Side-chain substitutions in a minibinder against a Rieske domain-containing protein

The surface covered by the binder, on a tetrapod Rieske domain-containing protein, consisted mainly of short strands and a proline-rich loop. The binder was a 74-residue miniprotein that met it with three strands and two helices.

Target sequence: MDPEISEQDEEKKKYTSVCVGREEDIRKSERMTAVVHDREVVIFYHKGEYHAMDIRCYHSGGPLHLGEIEDFNGQSCIVCPWHKYKITLATGEGLYQSINPKDPSAKPKWCSKGVKQRIHTVKVDNGNIYVTLSKEPFKCDSDYYATGEFKVIQSSS

Starting binder sequence: SEKLRKLVKEVLKVRGIDPEDENSDIVEVQIEVEEEEDEDGRRWYDIYAYLFYKDGSVDLFPFTIEDEYWELLQ

Co-folded model of the target and the binder:
Amino acid sequence: MDPEISEQDEEKKKYTSVCVGREEDIRKSERMTAVVHDREVVIFYHKGEYHAMDIRCYHSGGPLHLGEIEDFNGQSCIVCPWHKYKITLATGEGLYQSINPKDPSAKPKWCSKGVKQRIHTVKVDNGNIYVTLSKEPFKCDSDYYATGEFKVIQSSS
Amino acid sequence: SEKLRKLVKEVLKVRGIDPEDENSDIVEVQIEVEEEEDEDGRRWYDIYAYLFYKDGSVDLFPFTIEDEYWELLQ
Repeated sequence: MDPEISEQDEEKKKYTSVCVGREEDIRKSERMTAVVHDREVVIFYHKGEYHAMDIRCYHSGGPLHLGEIEDFNGQSCIVCPWHKYKITLATGEGLYQSINPKDPSAKPKWCSKGVKQRIHTVKVDNGNIYVTLSKEPFKCDSDYYATGEFKVIQSSS
Repeated sequence: SEKLRKLVKEVLKVRGIDPEDENSDIVEVQIEVEEEEDEDGRRWYDIYAYLFYKDGSVDLFPFTIEDEYWELLQ
């Protein structure tokens, strides 16, 4: 087999869907963790929708599966338990409250740092939950903590 | 900086947290600052206010200052 063809086949395999469990497995906790093609992800079930993202927070690698889901400015976010970084479930954007020092009593403005956490596709078929890793955007800050180095460093949840 | 400490106190008060209130359970406020920059050179200053309580618990109250306002705190 040509090595270049084998590399292309392995790259395509990374983006094939993987069954991570059944809907009944996630109903009580409304979250689950999985390994999809050697990448650790967390799946949240929130407001009737499934969301998958890299398990390690883009900022310092915090364990998002241990965080709380809260609504900010009408957007559902996972809040990292380490530094309270707010990541939108739908788009992986880092939300923050912008404070204007000239008027600190004004209502804080919710802003986005842009996409920081890689979001993966979740589909349900016949009661099975499937995750497909996303290659968009090409570079994403959460990729740094999704390497094998941090799998070795991660001791437990 | 003194200006940053004053700002943090104001931000906390707006959210109903007054560490200087004699009825407050807060014994200390520590402030940390982290500078972030994206690929386009856009910068933020993330402010972490750690609230230490009499019972030993700690809360974290974060907010962010845009680069254009940072010089006001120098």

The binder's strands lay against the target's His83, Lys84, Tyr85, Tyr96 and Lys113, while its helices met the loop from Ile99 to Ser105. All structures and binding effects described here are model predictions, not experimental findings. Each mutant was made from, and compared with, the best design so far, termed the incumbent.

Under the substitution of Trp44 to Glu, in the binder's second strand, predicted binding was worse. Tryptophan had hydrogen-bonded to the target's Tyr96 and rested against both Tyr96 and Lys113. Glutamate kept a hydrogen bond and formed a salt bridge with Lys113, but lost the packing, and the binder's Glu36 lost its own bridge to that lysine. Charge seemed a poor replacement for the broad ring.

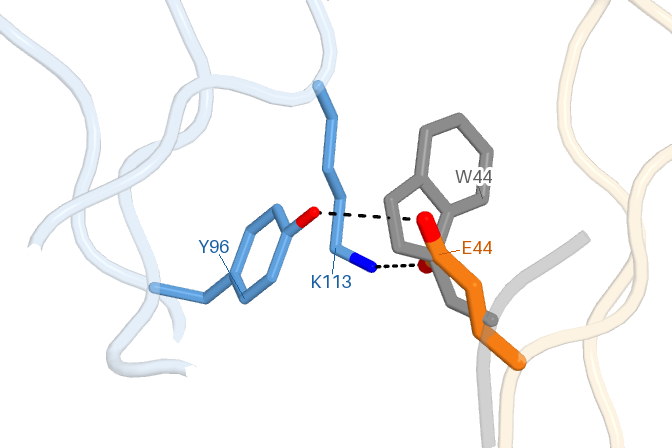
Trp44 to Glu beside the target's Tyr96 and Lys113, with the old side chain gray, the new one orange and target residues blue. Only one of the repeated predictions is pictured each time, with dashes for its possible hydrogen bonds; a bond that most other predictions lack is treated as absent in the text.

The combination of Leu60 to Val, Thr64 to Pro and Tyr69 to Phe merited attention because it greatly impaired predicted binding. No reliable bound arrangement emerged. Thr64, in the third strand, had made backbone hydrogen bonds with the target's Gln97 and Ile99. Proline lacks an amide hydrogen and could have disrupted this pairing, although its effect was not isolated.

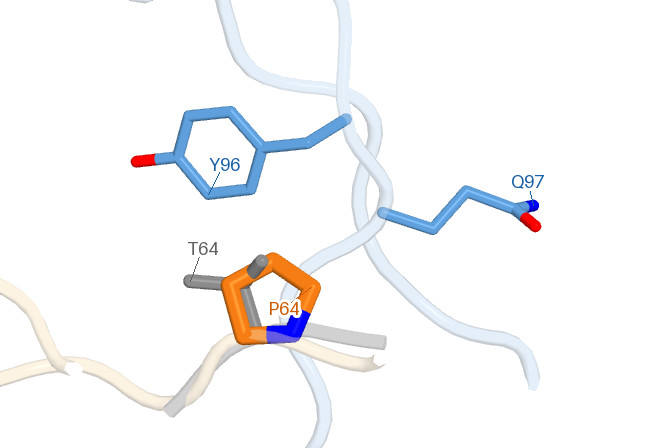
Thr64 to Pro, with the target's Tyr96 and Gln97.

For Glu10 to Gln, in the first helix, the computed change in binding was negligible. Both side chains lay against the target's Pro104, suggesting that this contact did not need a charge. The incumbent was retained.

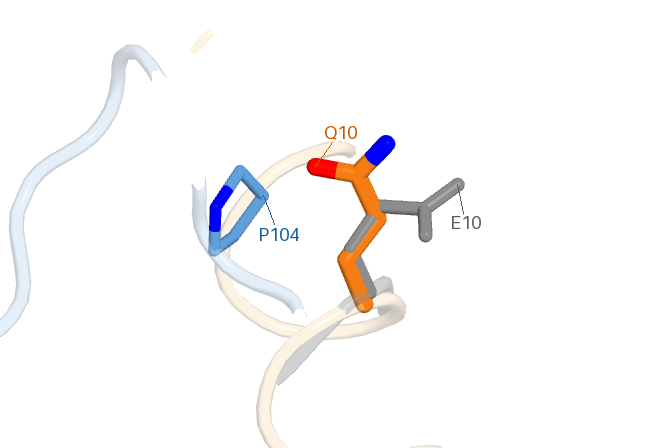
Glu10 to Gln, with the target's Pro104.

With Pro62 to Leu, in the third strand, predicted binding moved upward. Proline had touched only the target's Lys84, whereas leucine reached Tyr85 as well. Its longer nonpolar side chain probably covered this patch more fully, and leucine also suits a strand better. This mutant became the incumbent.

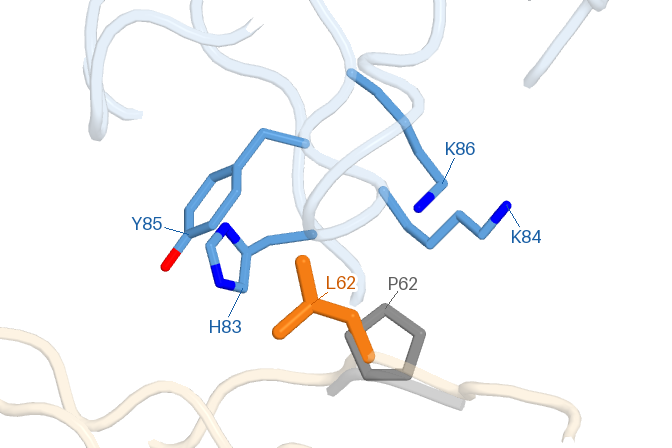
Pro62 to Leu, with the target's His83, Lys84, Tyr85 and Lys86.

Upon substitution of Tyr48 to Thr, in the second strand, the complex was predicted to form more readily. Tyrosine had hydrogen-bonded to the target's His59 and Tyr85 and packed against His83 and Tyr85, yet threonine made no persistent contact. The contacts therefore did not explain the gain. Thr48 was carried forward.

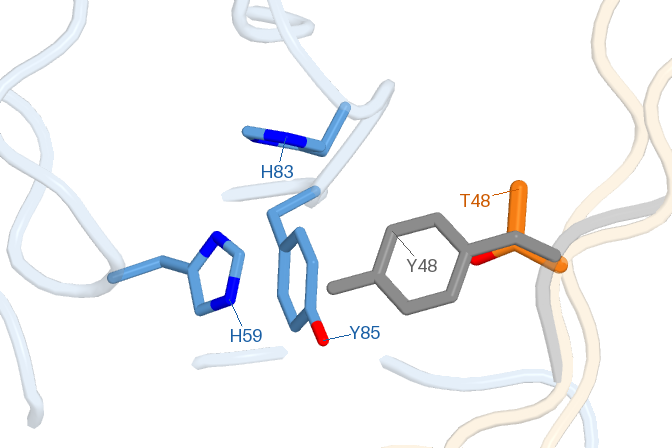
Tyr48 to Thr, with the target's His59, His83 and Tyr85.

Under Thr48 to Phe, Ile65 to Val and Tyr69 to Leu together, modelled binding was better. Phenylalanine restored ring packing against the target's His83 and Tyr85, without tyrosine's hydroxyl. Val65, in the third strand, kept contact with the target's Pro101 but not Ile99, and Leu69, in the second helix, took over the contacts with Asn100 and Pro101. The gain could not be assigned to any one substitution, and all three entered the incumbent.

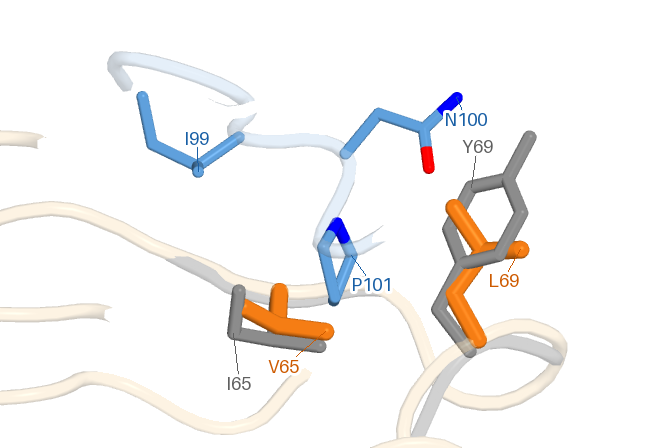
Tyr69 to Leu and Ile65 to Val, with the target's Ile99, Asn100 and Pro101.

Glu36 to Gln, in the first strand, was of interest because it impaired predicted binding. Glutamate had formed salt bridges with the target's Lys113 and Lys116, whereas glutamine only grazed Tyr85. Since the two side chains are similar in size, the loss pointed to the negative charge. Glu36 was kept.

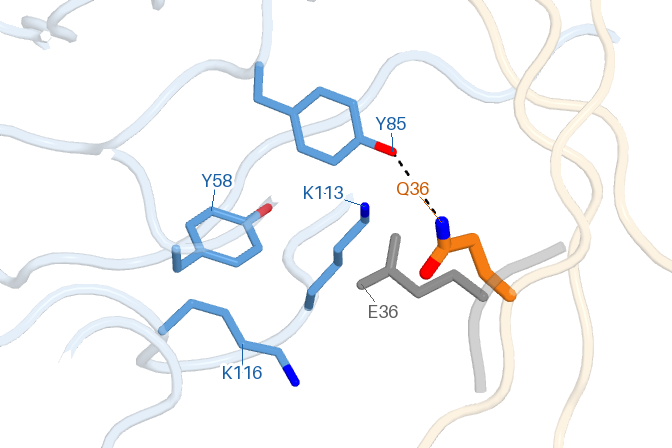
Glu36 to Gln, with the target's Tyr58, Tyr85, Lys113 and Lys116.

For Trp44 to Met, Leu60 to His and Leu62 to Ser, the computed change in binding was a decrease. Met44 still lay against the target's Tyr96 and Lys113 but lacked the hydrogen bond. His60 kept contact with Lys84 and lost His83, while Ser62 exchanged packing on Lys84 and Tyr85 for a hydrogen bond to Lys86. Reduced nonpolar coverage was a plausible cause, though the three effects could not be separated.

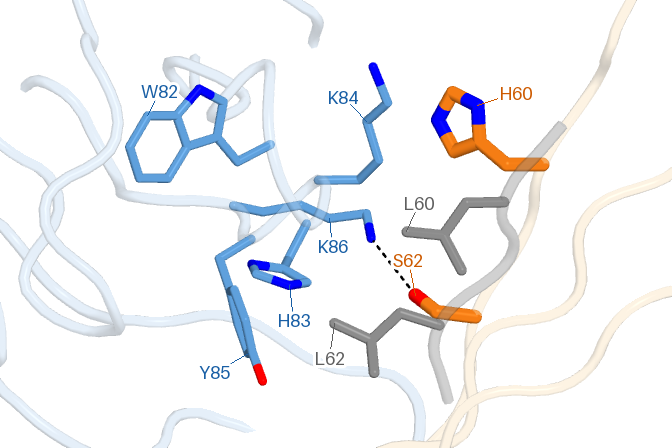
Leu62 to Ser and Leu60 to His, with the target's Trp82, His83, Lys84, Tyr85 and Lys86.

With Glu10 to Asn, Arg42 to Asp and Glu66 to His, predicted binding moved sharply downward. Asn10 still touched the target's Pro104, and His66, in the third strand, kept glutamate's contacts with Tyr96 and added a hydrogen bond to Ser98. Asp42, in the second strand, lost arginine's hydrogen bond to Tyr96, as did the unchanged Trp44 of the binder. The altered charges may have jointly unsettled the groups around this tyrosine.

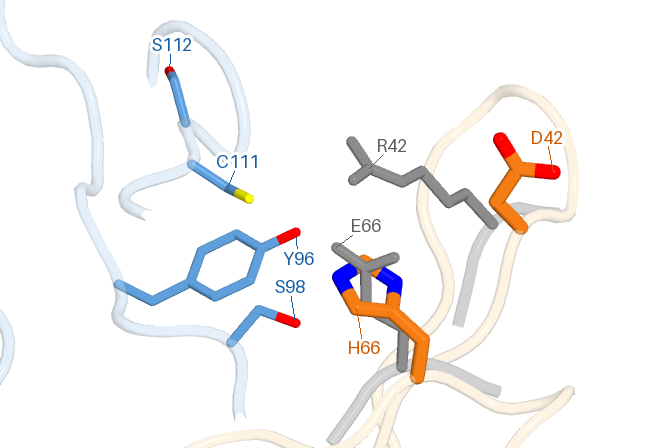
Glu66 to His and Arg42 to Asp, with the target's Tyr96, Ser98, Cys111 and Ser112.

Upon substitution of Glu36 to His, the complex was predicted to form much less readily. The salt bridges to the target's Lys113 and Lys116 gave way to glancing contacts with His59 and Tyr85, and the binder's Trp44 lost its hold on Tyr96. Like glutamine, histidine lacked the negative charge, and its ring may also have disturbed neighboring side chains.

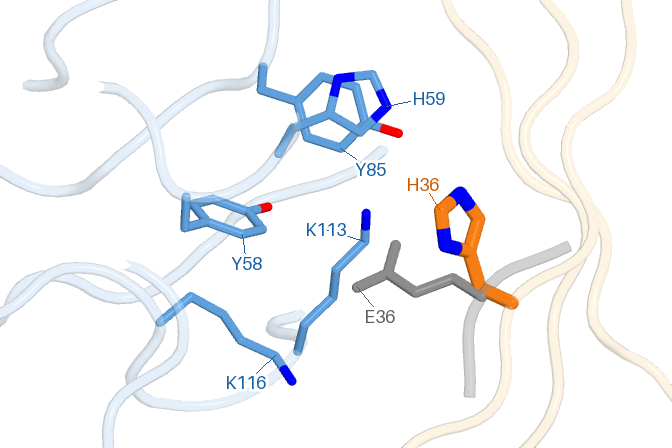
Glu36 to His, with the target's Tyr58, His59, Tyr85, Lys113 and Lys116.

Under Asp38 to Thr, Arg42 to Lys and Tyr50 to Phe, expected binding was worse. Binder position 38, in the first strand, only brushed the target's Lys116 before and after, and position 50, in the second, lost a faint contact with His83. Lys42 preserved the positive charge but not the hydrogen bond to the target's Tyr96. This was the clearest local loss, but it was not tested alone.

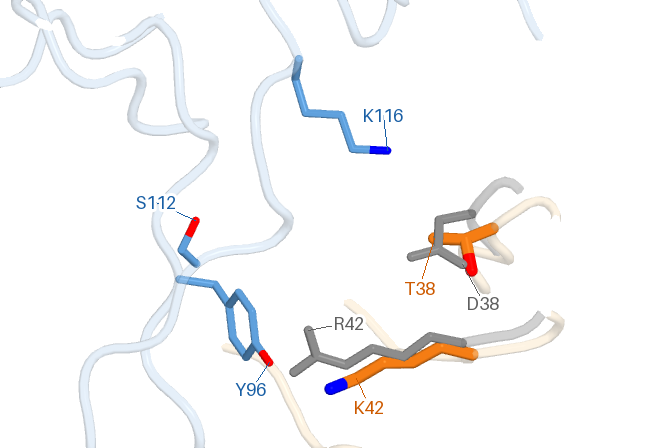
Arg42 to Lys and Asp38 to Thr, with the target's Tyr96, Ser112 and Lys116.

Arg15 to Tyr, in the first helix, deserved notice because it improved predicted binding. Tyrosine preserved the hydrogen bond to the target's Gln97 and added packing against Pro108, probably because aromatic rings sit well on proline. The binder's Val65 and Leu69 also gained contacts with the target's Ile99 and Lys102, respectively. Tyr15 joined the incumbent.

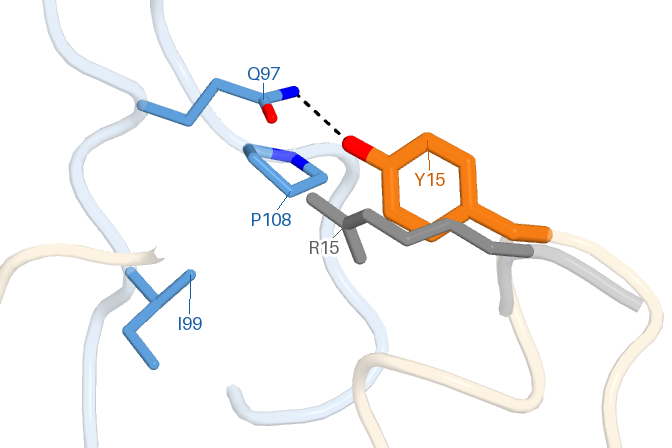
Arg15 to Tyr, with the target's Gln97, Ile99 and Pro108.

For Phe48 to Val, the computed change in binding was a decrease. Valine made no lasting contact where the ring had covered the target's His83 and Tyr85, and the new contacts of the binder's Val65 and Leu69 disappeared. Ring packing probably helped here. However, threonine had outperformed tyrosine in an earlier background, so the benefit may have depended on the absence of the ring's hydroxyl, or on neighboring residues.

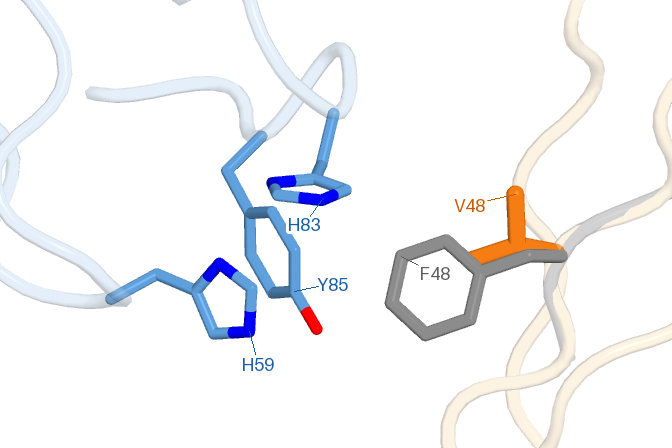
Phe48 to Val, with the target's His59, His83 and Tyr85.

With Glu66 to Leu, predicted binding moved steeply downward. Leucine still rested on the target's Tyr96 but could not hydrogen-bond to it, and the binder's Glu36 lost its bridge to the target's Lys116. Histidine had kept the hydrogen bond within another mutant that fared poorly, so the carboxylate itself may have mattered.

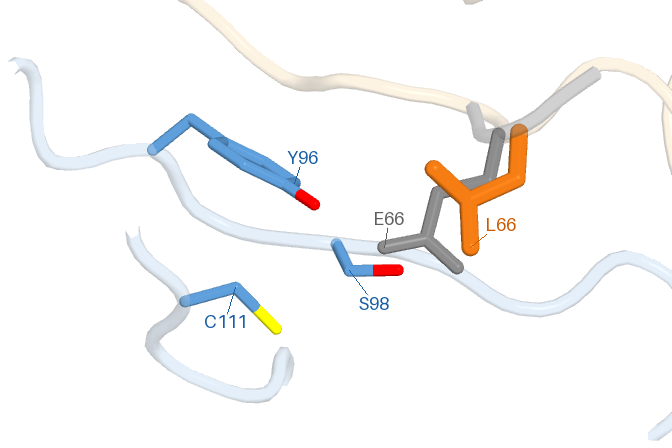
Glu66 to Leu, with the target's Tyr96, Ser98 and Cys111.

Upon substitution of Leu62 to His, the complex was predicted to form far less readily. Histidine touched the target's Tyr85 but no longer Lys84, and the binder's Asp46, Val65 and Leu69 each lost a contact. Together with the proline and serine variants, this suggested that the site preferred a nonpolar side chain able to span both target residues.

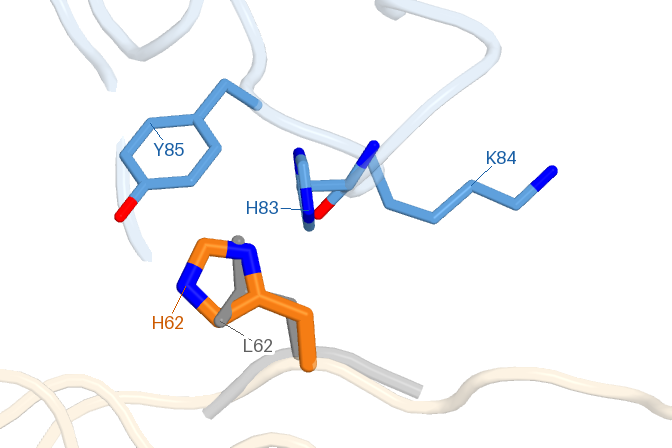
Leu62 to His, with the target's His83, Lys84 and Tyr85.

Under Trp44 to Phe, modelled binding was worse. The smaller ring stayed against the target's Tyr96 but lost both the hydrogen bond and the contact with Lys113. Of the side chains tried here, only tryptophan combined that bond with packing on both residues, which probably explained its advantage.

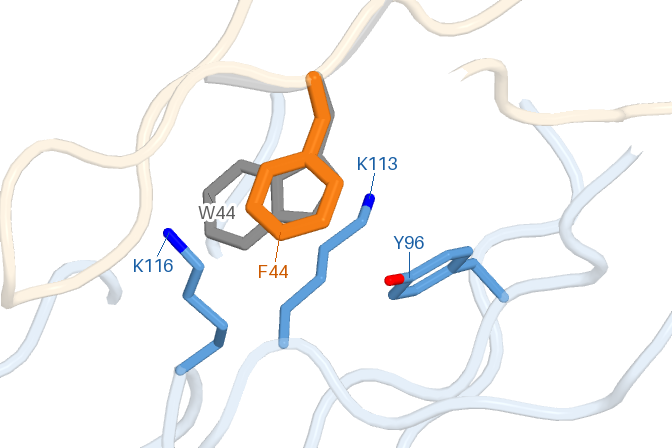
Trp44 to Phe, with the target's Tyr96, Lys113 and Lys116.

The best design overall was therefore the incumbent carrying Tyr15, Phe48, Leu62, Val65 and Leu69. Its predicted binding was far better than that of the starting design, and its interface was modelled with confidence.

Final binder sequence: SEKLRKLVKEVLKVYGIDPEDENSDIVEVQIEVEEEEDEDGRRWYDIFAYLFYKDGSVDLFLFTVEDELWELLQ

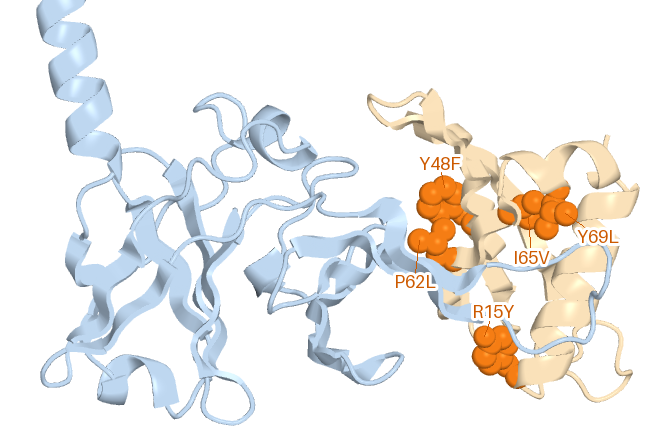
The final complex, with the target pale blue, the binder pale orange and side chains that differ from the start as orange spheres.

In sum, the predictions favored leucine at binder position 62 and phenylalanine at 48 over the target's His83, Lys84 and Tyr85, and tyrosine at 15 between its Gln97 and Pro108. Around the target's Tyr96 they favored tryptophan at 44 and glutamate at 66, and facing its Lys113 and Lys116, a negative charge at 36. The binder's Asp46, paired with Lys113, and its nonpolar residues along the Ile99 to Pro104 loop also carried the interface, but were not tested singly. Position 10 tolerated loss of its charge.

The predictions argued against neutralizing binder position 36, shrinking Trp44, or placing histidine at 62, leucine at 66, or tyrosine or valine at 48. Less certainly, since these came only in combinations, they discouraged replacing Arg42 or putting proline at 64, where the binder's backbone paired with the target's.